Researcher: The target is the alpha subunit of DNA-directed RNA polymerase from Sphingobacterium, possibly just one domain.

Target sequence: MNPSEIISKLKELQARGEHMVSISELLDFIQRRNEELLYGVDLFNERFSLDPQLVTLLNDHGINTVGDLCSKSITDLLRIKSFGKRRGYQIYDFLRQFNLKLAP

Starting nanobody, numbered sequentially: QVQLVESGGGLVRTGGSLRLSCAASGSISGDSNFKWYRQAPGLQREWIATINSRGETLYASSVEGRFTGSRENEETVYLYLNNLEPEDTAVYYCEVSFLYYAPRYWGQGTQVTVSS

A model of the two together, with the target as the first chain:
């Protein structure tokens, strides 16, 4: 997340006369920006703990980025041949690290 | 700010080979992946290969063993197409994406046509 985006949001609130911001409102703003920053990131990534075989399987099914992955439900993923429970746990653990989740 | 240019496409007979290249016309600094896709008429775009900043590669199952990707430098990658079949006929595109926050960039594509 870009610190200047947070500063800009706070300045916007200040200009509107907001001297108190609910924690929930600020957390929602931060979460949305986190998603926007991550959604375009490639799953083939040395900073991720996803093995190359899993990434290849996902890429073969049109799932190339974090955002692509978050657009899928667990049911969608389990329809992929060779994608079983173990790989489901890997994806769940991966997304949890970034406070992300699969689609319902 | 970054423009990608694919080249090296053309008409080739079944069993032939081609080398595609993708060159960025702007500076690409930092961690990045080049990705190759292809799209045949009436079909969805298909991922083919990914080449990271260290030259490590992933291949789609449909082309593994026949296609080889390589990265010459930060701005240029190649895709070697071997044992081409008519089903490989498509427009081939490259994309650069970053391993952190950044926009993704696409090229205009290069046509590969494989005759029987």
């Amino acid at each position: 997340m870009n610190p200047s985006e947070i500063i800009s949001k706070l300045k916007e609130l200040q200009a509107r006369g907001e001297h108190m911001v609910s924690i929930s409102e600020l957390l929602d703003f931060i979460q949305r920006r986190n998603e926007e920053l991550l959604y375009g990131v490639d799953l083939f990534n040395e900073r991720f703990s996803l093995d190359p075989q899993l990434v290849t399987l996902l890429n073969d099914h049109g799932i190339n980025t974090v955002g692509d992955l978050c657009s899928k439900s667990i049911t969608d993923l389990l329809r992929i041949k060779s994608f079983g429970k173990r790989r489901g746990y890997q994806i769940y653990d991966f997304l949890r690290q970034f406070n992300l989740k699969l689609a319902p | 700010q970054v423009q990608l240019v694919e080249s090296g496409g053309g008409l080739v007979r079944t069993g032939g080979s081609l080398r595609l290249s993708c060159a960025a016309s702007g500076s690409i600094s930092g961690d990045s992946n080049f990705k190759w896709y292809r799209q045949a008429p009436g079909l969805q775009r298909e991922w083919i290969a990914t080449i990271n900043s260290r030259g490590e590669t992933l291949y789609a199952s449909s082309v593994e063993g026949r296609f080889t990707g390589s990265r010459e430098n930060e701005e240029t990658v190649y895709l070697y197409l071997n044992n081409l079949e008519p089903e490989d006929t498509a427009v081939y595109y490259c994309e650069v994406s970053f391993l952190y926050y950044a926009p993704r960039y696409w090229g205009q594509g290069t046509q590969v046509t494989v005759s029987s």

Modeller: All structures and effects here come from comparing computed models, and none is measured.

Researcher: What happens with Asn33 to Tyr in the binder's CDR1 and Asn52 to Leu in CDR2? Asn33 hydrogen-bonds to the target's Asp42 and Phe44 backbone, and Asn52 rests against Phe44.

Modeller: The predicted effect is strongly negative. No reliable complex emerges. Tyrosine may be too bulky here, though either substitution could be responsible.

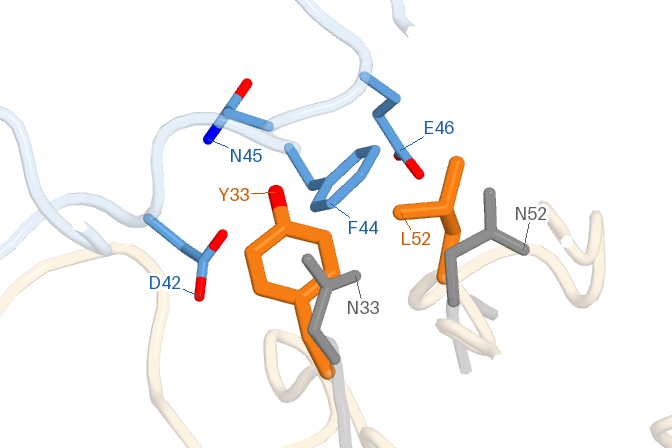
Asn33 to Tyr and Asn52 to Leu near target Asp42 and Phe44, with old side chains gray, new ones orange and target residues blue. Each close-up shows one of several predicted models, with close polar atoms joined by dashes; the text goes by what most predictions agree on, which may be fewer bonds.

Researcher: And Asp31 to Leu with Thr50 to His? Asp31 forms a salt bridge with target Arg47 but lies near the like-charged Glu46, while Thr50 touches target Phe44.

Modeller: This design is far less likely to bind, by the model, and its placement is uncertain. Losing the salt bridge or crowding Phe44 might outweigh any relief from repulsion.

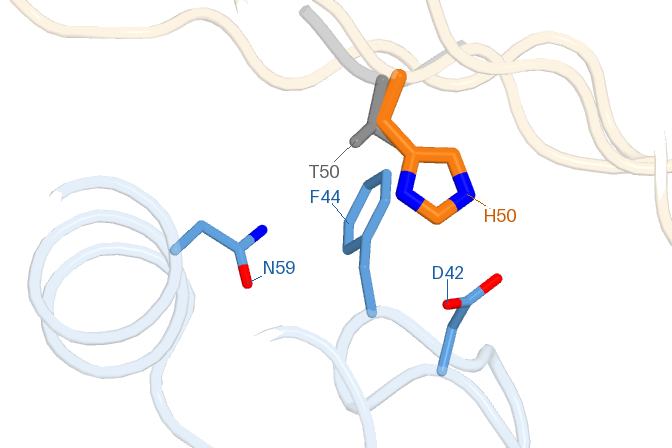
Thr50 to His beside target Asp42, Phe44 and Asn59.

Researcher: Take Asn33 to Leu with Leu99 to Trp. Besides Asn33's hydrogen bonds, this affects CDR3, where Leu99 touches target Asn45 and bonds to it through its own backbone.

Modeller: It is expected to be a stronger binder and becomes the incumbent. Leu33 lies against target Asp42 and Phe44, while Trp99 spreads over Leu38, Val41, Asn45, Arg47 and Phe48. The broad indole probably buries more nonpolar surface, though the substitutions share the credit. Binder Lys35, Asn52 and Ser53 also gain hydrogen bonds.

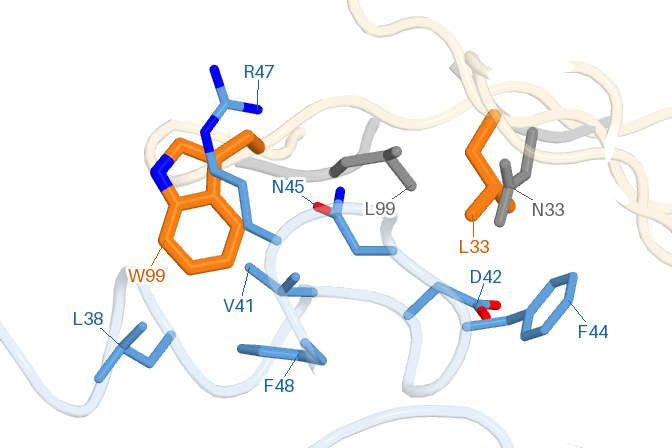
Leu99 to Trp and Asn33 to Leu among target Val41, Asp42, Phe44, Arg47 and Phe48.

Researcher: What about Lys35 to Ser with Ala102 to Arg? Lys35 makes a salt bridge to target Asp42 and hydrogen bonds to Asn59 and Asn64. Ala102, in CDR3, touches target Val41.

Modeller: The result is far inferior by the score, with no dependable pose. Serine cannot replace lysine's reach or charge, and arginine may fit poorly beside Val41.

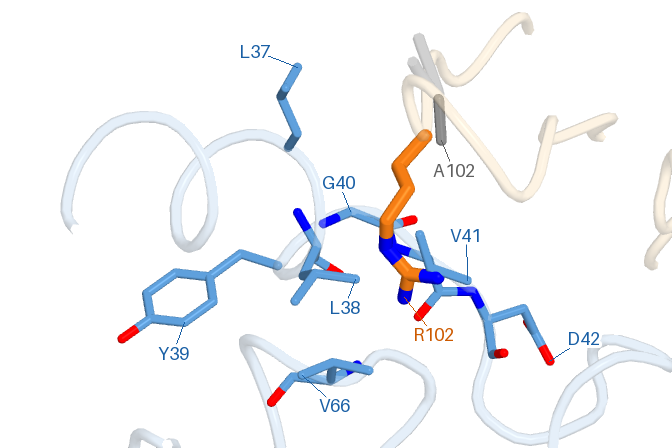
Ala102 to Arg, overlaid on the earlier pose, near target Gly40, Val41 and Asp42.

Researcher: Suppose Lys35 to Leu comes with Tyr100 to Trp? Lys35 has those polar partners, and Tyr100 sits on target Leu37, hydrogen-bonding to Asn34 and the Met1 backbone.

Modeller: A much weaker binder is expected, and the model cannot settle on a complex. Losing the lysine's charge is a plausible cause again, although tryptophan also removes Tyr100's hydroxyl.

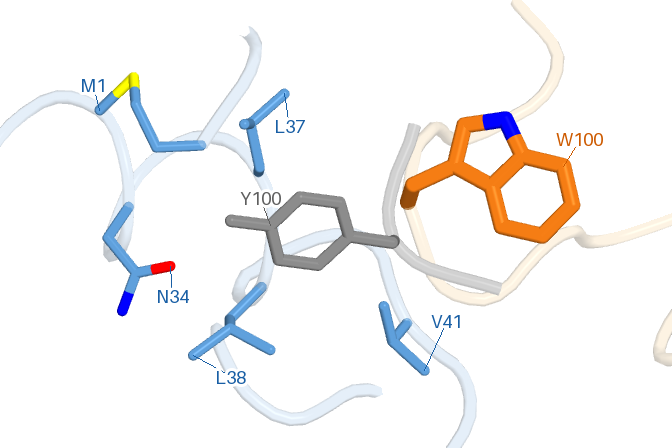
Tyr100 to Trp, overlaid on the earlier pose, near target Met1, Asn34 and Leu37.

Researcher: How do Trp99 to Gln and Tyr100 to His fare? Those rings cover the target's Val41 and Phe48 patch and neighboring Leu37, respectively.

Modeller: The predicted effect is heavily negative, leaving no trustworthy pose. Smaller, more polar side chains probably cover this largely hydrophobic surface poorly.

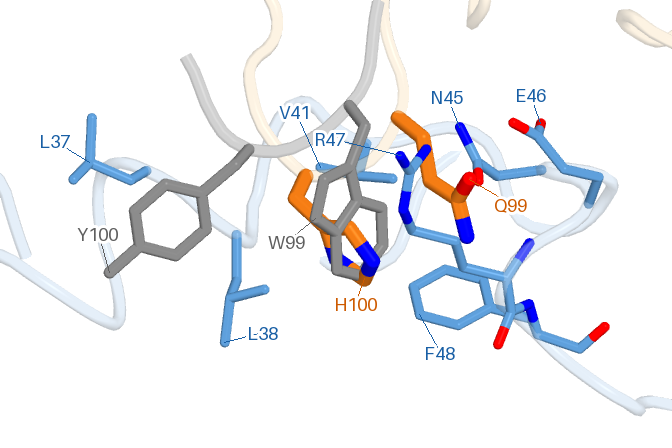
Trp99 to Gln and Tyr100 to His, overlaid on the earlier pose, near target Leu37, Val41 and Phe48.

Researcher: Consider Leu33 to Tyr and Leu58 to Tyr. Leu33 touches target Asp42 and Phe44, and Leu58, in CDR2, nestles against Phe44, Pro52 and Val55.

Modeller: By the model, binding is much less likely, and the docking is unresolved. Added rings on both sides of Phe44 may crowd it.

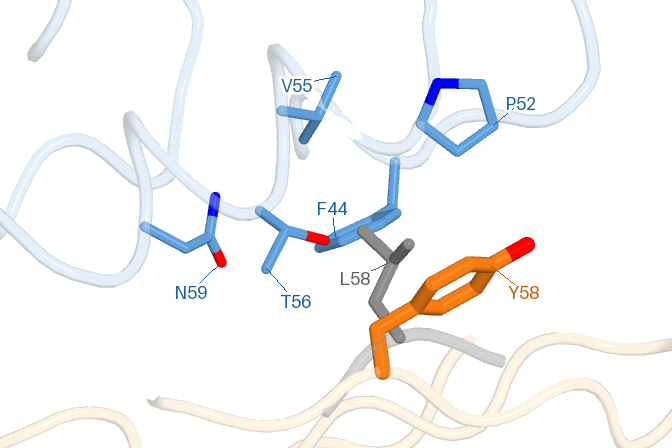
Leu58 to Tyr beside target Phe44, Pro52 and Val55.

Researcher: What of Gly30 to Ser with Ala102 to Pro? Gly30, in CDR1, has no lasting target contact, and Ala102 touches target Val41.

Modeller: This design is superior by the score and takes over as incumbent. Ser30 makes no consistent contact, and Pro102 only grazes target Leu37 and Gly40. Binder Asp31 loses its salt bridge, and Tyr100 loses its hold on target Met1 and Leu37. The contacts don't explain the gain, though both substitutions could stiffen their loops.

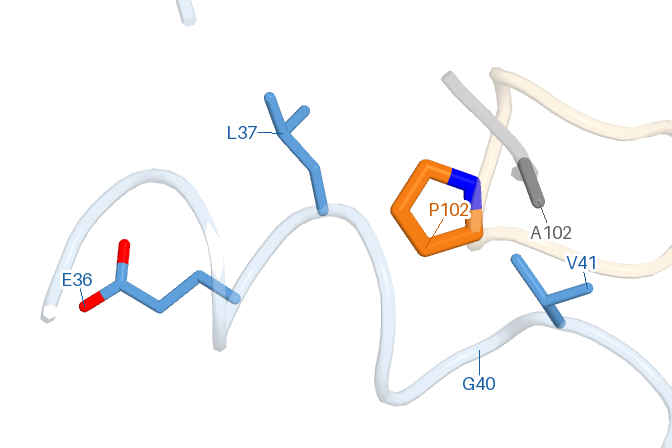
Ala102 to Pro near target Leu37, Gly40 and Val41.

Researcher: And Leu33 to Arg with Leu58 to Phe? Leu33 now touches just target Asp42, while Leu58 still meets Phe44, Pro52 and Val55.

Modeller: The predicted effect is negative. Arg33 reaches target Phe44 and forms a salt bridge with Glu46, but Phe58 misses Val55, and binder Asn52 loses its grip on Phe44. The new charge pair apparently cannot offset the disturbed fit.

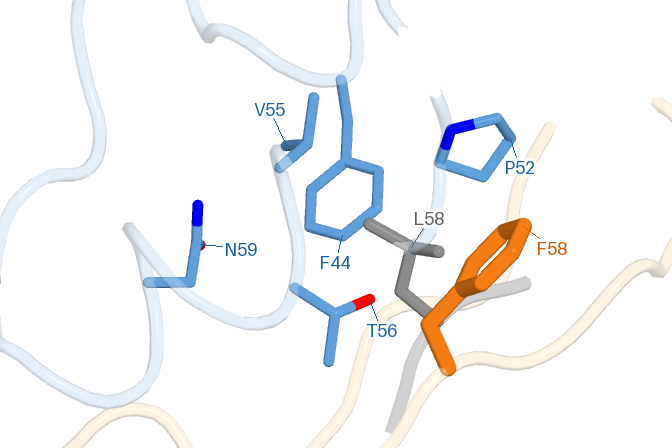
Leu58 to Phe beside target Phe44, Pro52 and Val55.

Researcher: How about Ser53 to Asn with Leu58 to Ile? Ser53, in CDR2, hydrogen-bonds to target Glu46, and Leu58 occupies its nonpolar patch.

Modeller: It is expected to bind more weakly than the incumbent. Asn53 bonds to both side chain and backbone of target Glu46, and Ile58 keeps leucine's partners. Binder Lys35 loses its hydrogen bond to target Asn64, which may matter, but the contacts give no clear explanation.

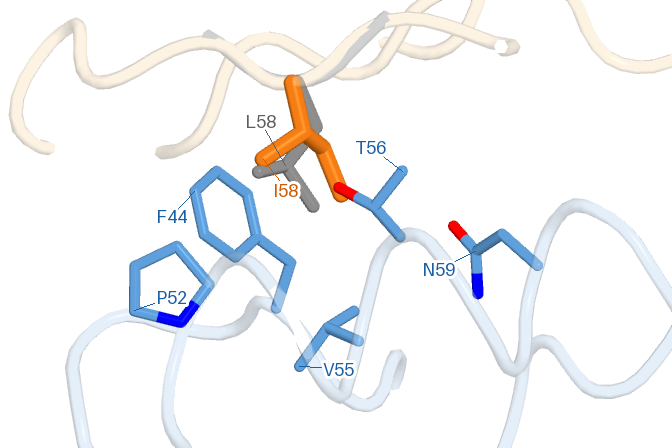
Leu58 to Ile beside target Phe44, Pro52 and Val55.

Researcher: What follows from Thr57 to Asn in CDR2 and Ser97 to Arg in CDR3? The old residues only brush target Phe44 and Asp42, respectively.

Modeller: The design is much inferior by the score and has no convincing pose. Arginine might seem suited to Asp42, but it could lack room or compete with binder Lys35.

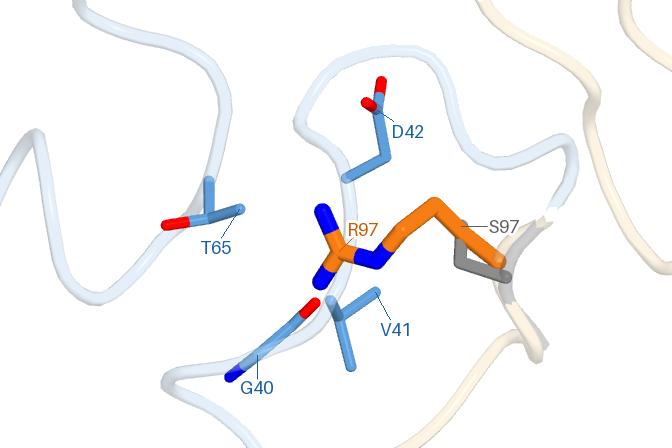
Ser97 to Arg, overlaid on the earlier pose, near target Val41, Asp42 and Thr65.

Researcher: Take Ser53 to His with Trp99 to Glu. Ser53 bonds to target Glu46, and Trp99 covers the patch around Val41, Arg47 and Phe48.

Modeller: It is far less likely to bind, by the model, which finds no firm placement. Even with target Arg47 nearby, a carboxylate is probably a poor replacement for the indole's broad face.

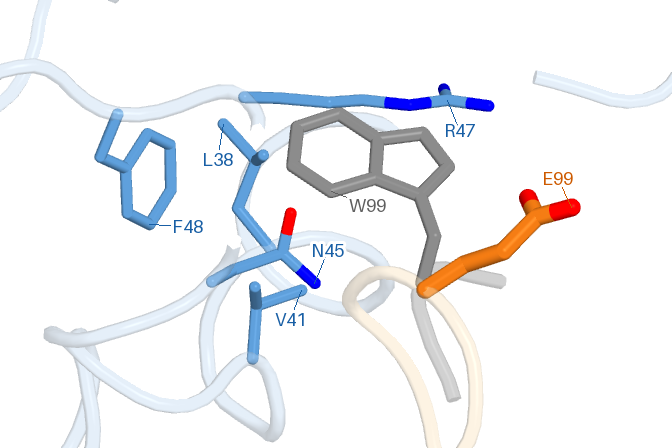
Trp99 to Glu, overlaid on the earlier pose, near target Val41, Arg47 and Phe48.

Researcher: What about Leu58 to Tyr with Pro102 to Ile? Leu58 meets target Phe44, Pro52 and Val55, while Pro102 skims Leu37 and Gly40.

Modeller: A weaker binder is expected. Ile102 finds no steady partner. Like phenylalanine before it, Tyr58 misses target Val55, and binder Asn52 again comes away from Phe44. That repetition suggests a ring at 58 shifts the local packing.

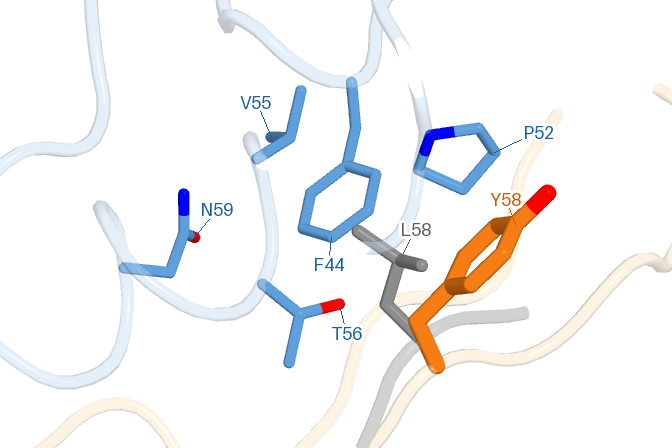
Leu58 to Tyr beside target Phe44, Pro52 and Val55.

Researcher: And Leu33 to Phe with Trp99 to Met? Leu33 rests on target Asp42, and Trp99 spans from Leu38 to Phe48.

Modeller: The predicted effect is sharply negative, with no credible complex. Both remain hydrophobic, so shape may be the issue: too much bulk at 33, too little breadth at 99, or both.

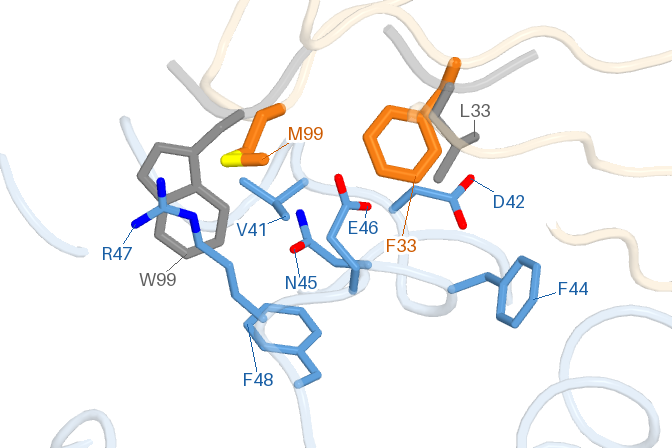
Trp99 to Met and Leu33 to Phe near target Val41, Asp42, Phe44 and Phe48.

Researcher: Consider Glu56 to Ile in CDR2 and Arg104 to Asn in CDR3. Glu56 leans on target Phe44, and Arg104 lightly touches Gly40 and Thr65.

Modeller: By the score, this is far inferior. Ile56 still contacts Phe44 and Asn104 grazes Gly40, but binder Lys35, Asn52 and Arg54 each lose a hydrogen bond. Those indirect losses may contribute, as may removing a positive charge near target Asp42.

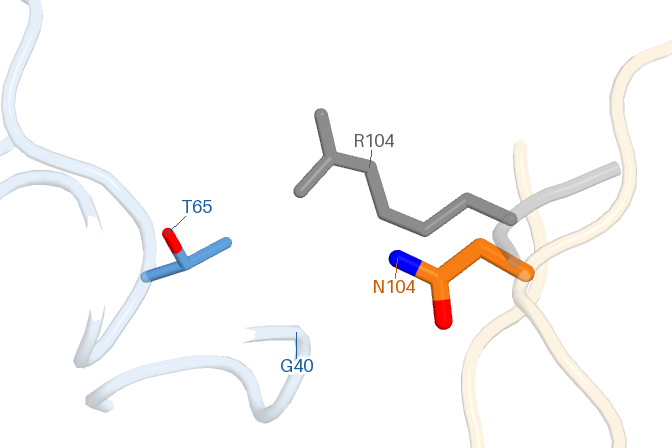
Arg104 to Asn near target Gly40 and Thr65.

Researcher: How does Leu33 to Tyr do alongside Tyr100 to Arg? Leu33 touches target Asp42, and Tyr100 currently has no stable partner.

Modeller: The model makes binding far less likely and leaves the pose undetermined. Every design with a ring at 33 has behaved this way, which suggests limited room, although each carries another substitution.

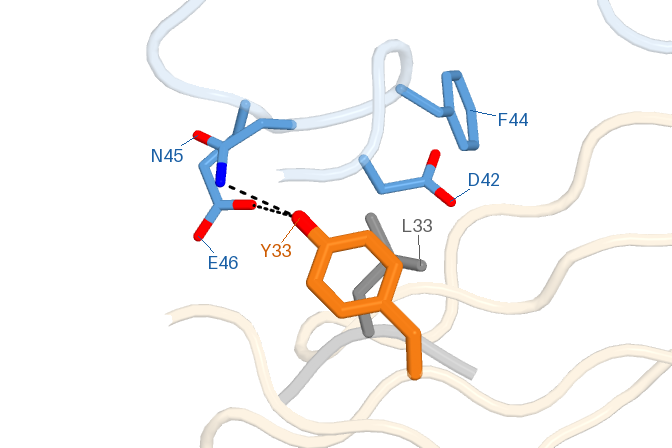
Leu33 to Tyr near target Asp42, Phe44 and Asn45.

Researcher: What if Leu33 to Asn and Trp99 to Leu restore the starting residues? Leu33 sits on target Asp42, and Trp99 on its broad patch.

Modeller: It is expected to be a much weaker binder. Asn33 regains its bond to the target's Phe44 backbone, but Leu99 reaches only Val41 and Arg47, and binder Asn52 and Arg54 lose hydrogen bonds. This supports the value of Leu33 and Trp99 as a pair without separating them.

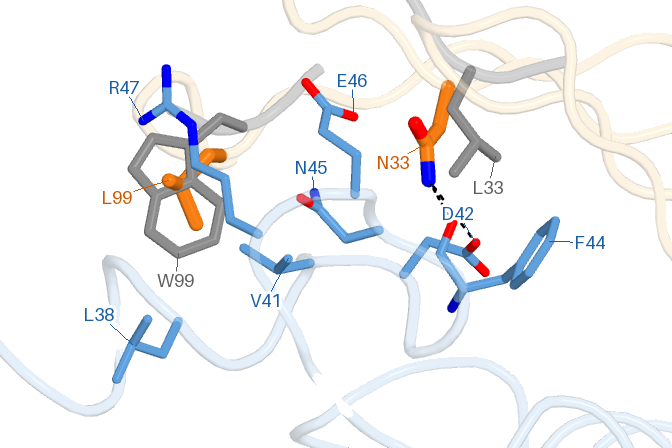
Trp99 to Leu and Leu33 to Asn near target Val41, Asp42, Phe44 and Arg47.

Researcher: And Leu33 to Lys with Leu58 to Gly? These leucines touch, respectively, target Asp42 and the Phe44, Pro52 and Val55 cluster.

Modeller: The predicted effect is strongly negative, and no clear pose forms. Glycine likely leaves that cluster uncovered, and Lys33 puts another positive charge near binder Lys35.

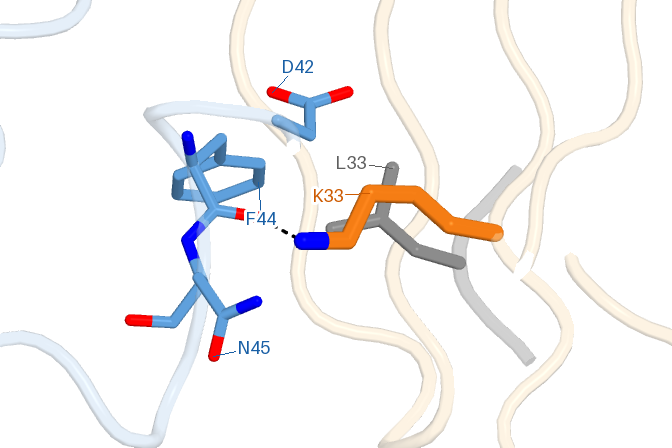
Leu33 to Lys near target Asp42, Phe44 and Asn45.

Researcher: What about Glu56 to Asp with Tyr100 to Leu? Glu56 lies against target Phe44, and Tyr100 has no persistent contact.

Modeller: This design is more likely to bind, by the model, and becomes the incumbent. Asp56 keeps the charge and the Phe44 contact. Leu100 settles onto target Leu37 and Leu38, and binder Pro102 now presses on Leu37 too, although Arg54 loses a hydrogen bond. Better nonpolar packing is a plausible reason, but Asp56 may contribute.

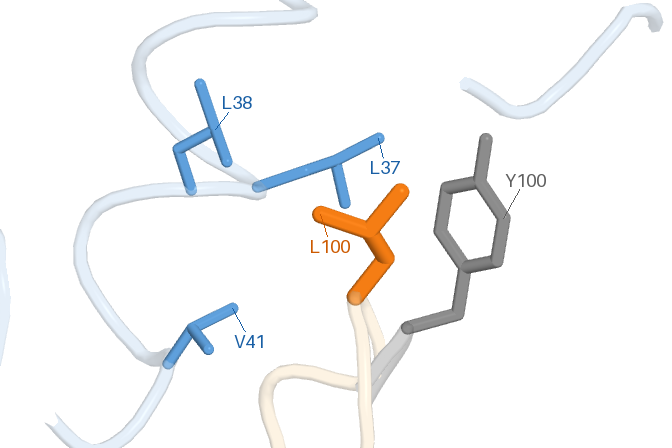
Tyr100 to Leu beside target Leu37, Leu38 and Val41.

Researcher: Which design is best overall?

Modeller: That one, carrying Gly30 to Ser, Asn33 to Leu, Glu56 to Asp, Leu99 to Trp, Tyr100 to Leu and Ala102 to Pro. It is far superior to the start by the score, with a confidently predicted interface.

Final sequence: QVQLVESGGGLVRTGGSLRLSCAASGSISSDSLFKWYRQAPGLQREWIATINSRGDTLYASSVEGRFTGSRENEETVYLYLNNLEPEDTAVYYCEVSFWLYPPRYWGQGTQVTVSS

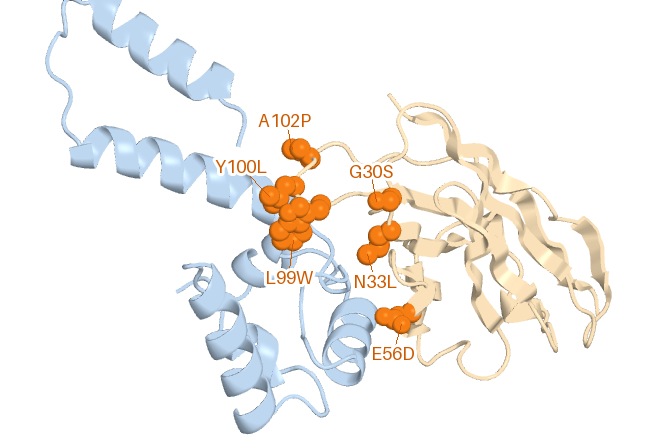
The final complex, with the target pale blue, the binder pale orange and the changed side chains as orange spheres.

Researcher: So what does this target want from a binder?

Modeller: The predictions favor well-fitted cover for its nonpolar patches. That means broad Trp99 over target Val41, Arg47 and Phe48, with Leu100 and Pro102 at target Leu37. Target Phe44 is surrounded by the binder's modestly sized Thr50, Asn52, Asp56 and Leu58, the last also reaching target Pro52 and Val55.

Target Asp42 takes positive partners, binder Lys35 and Arg104, with Leu33 alongside, and target Glu46 accepts a hydrogen bond from Ser53. In the framework, Trp47 lies on the target's Thr56, Asn59 and Asp60, and Ser61 bonds to Asp60, though neither binder position is varied.

The predictions disfavor rings or positive charges at binder position 33, rings or glycine at 58, smaller residues at 99, and removing Lys35. Since substitutions always come in pairs, these preferences remain inferences.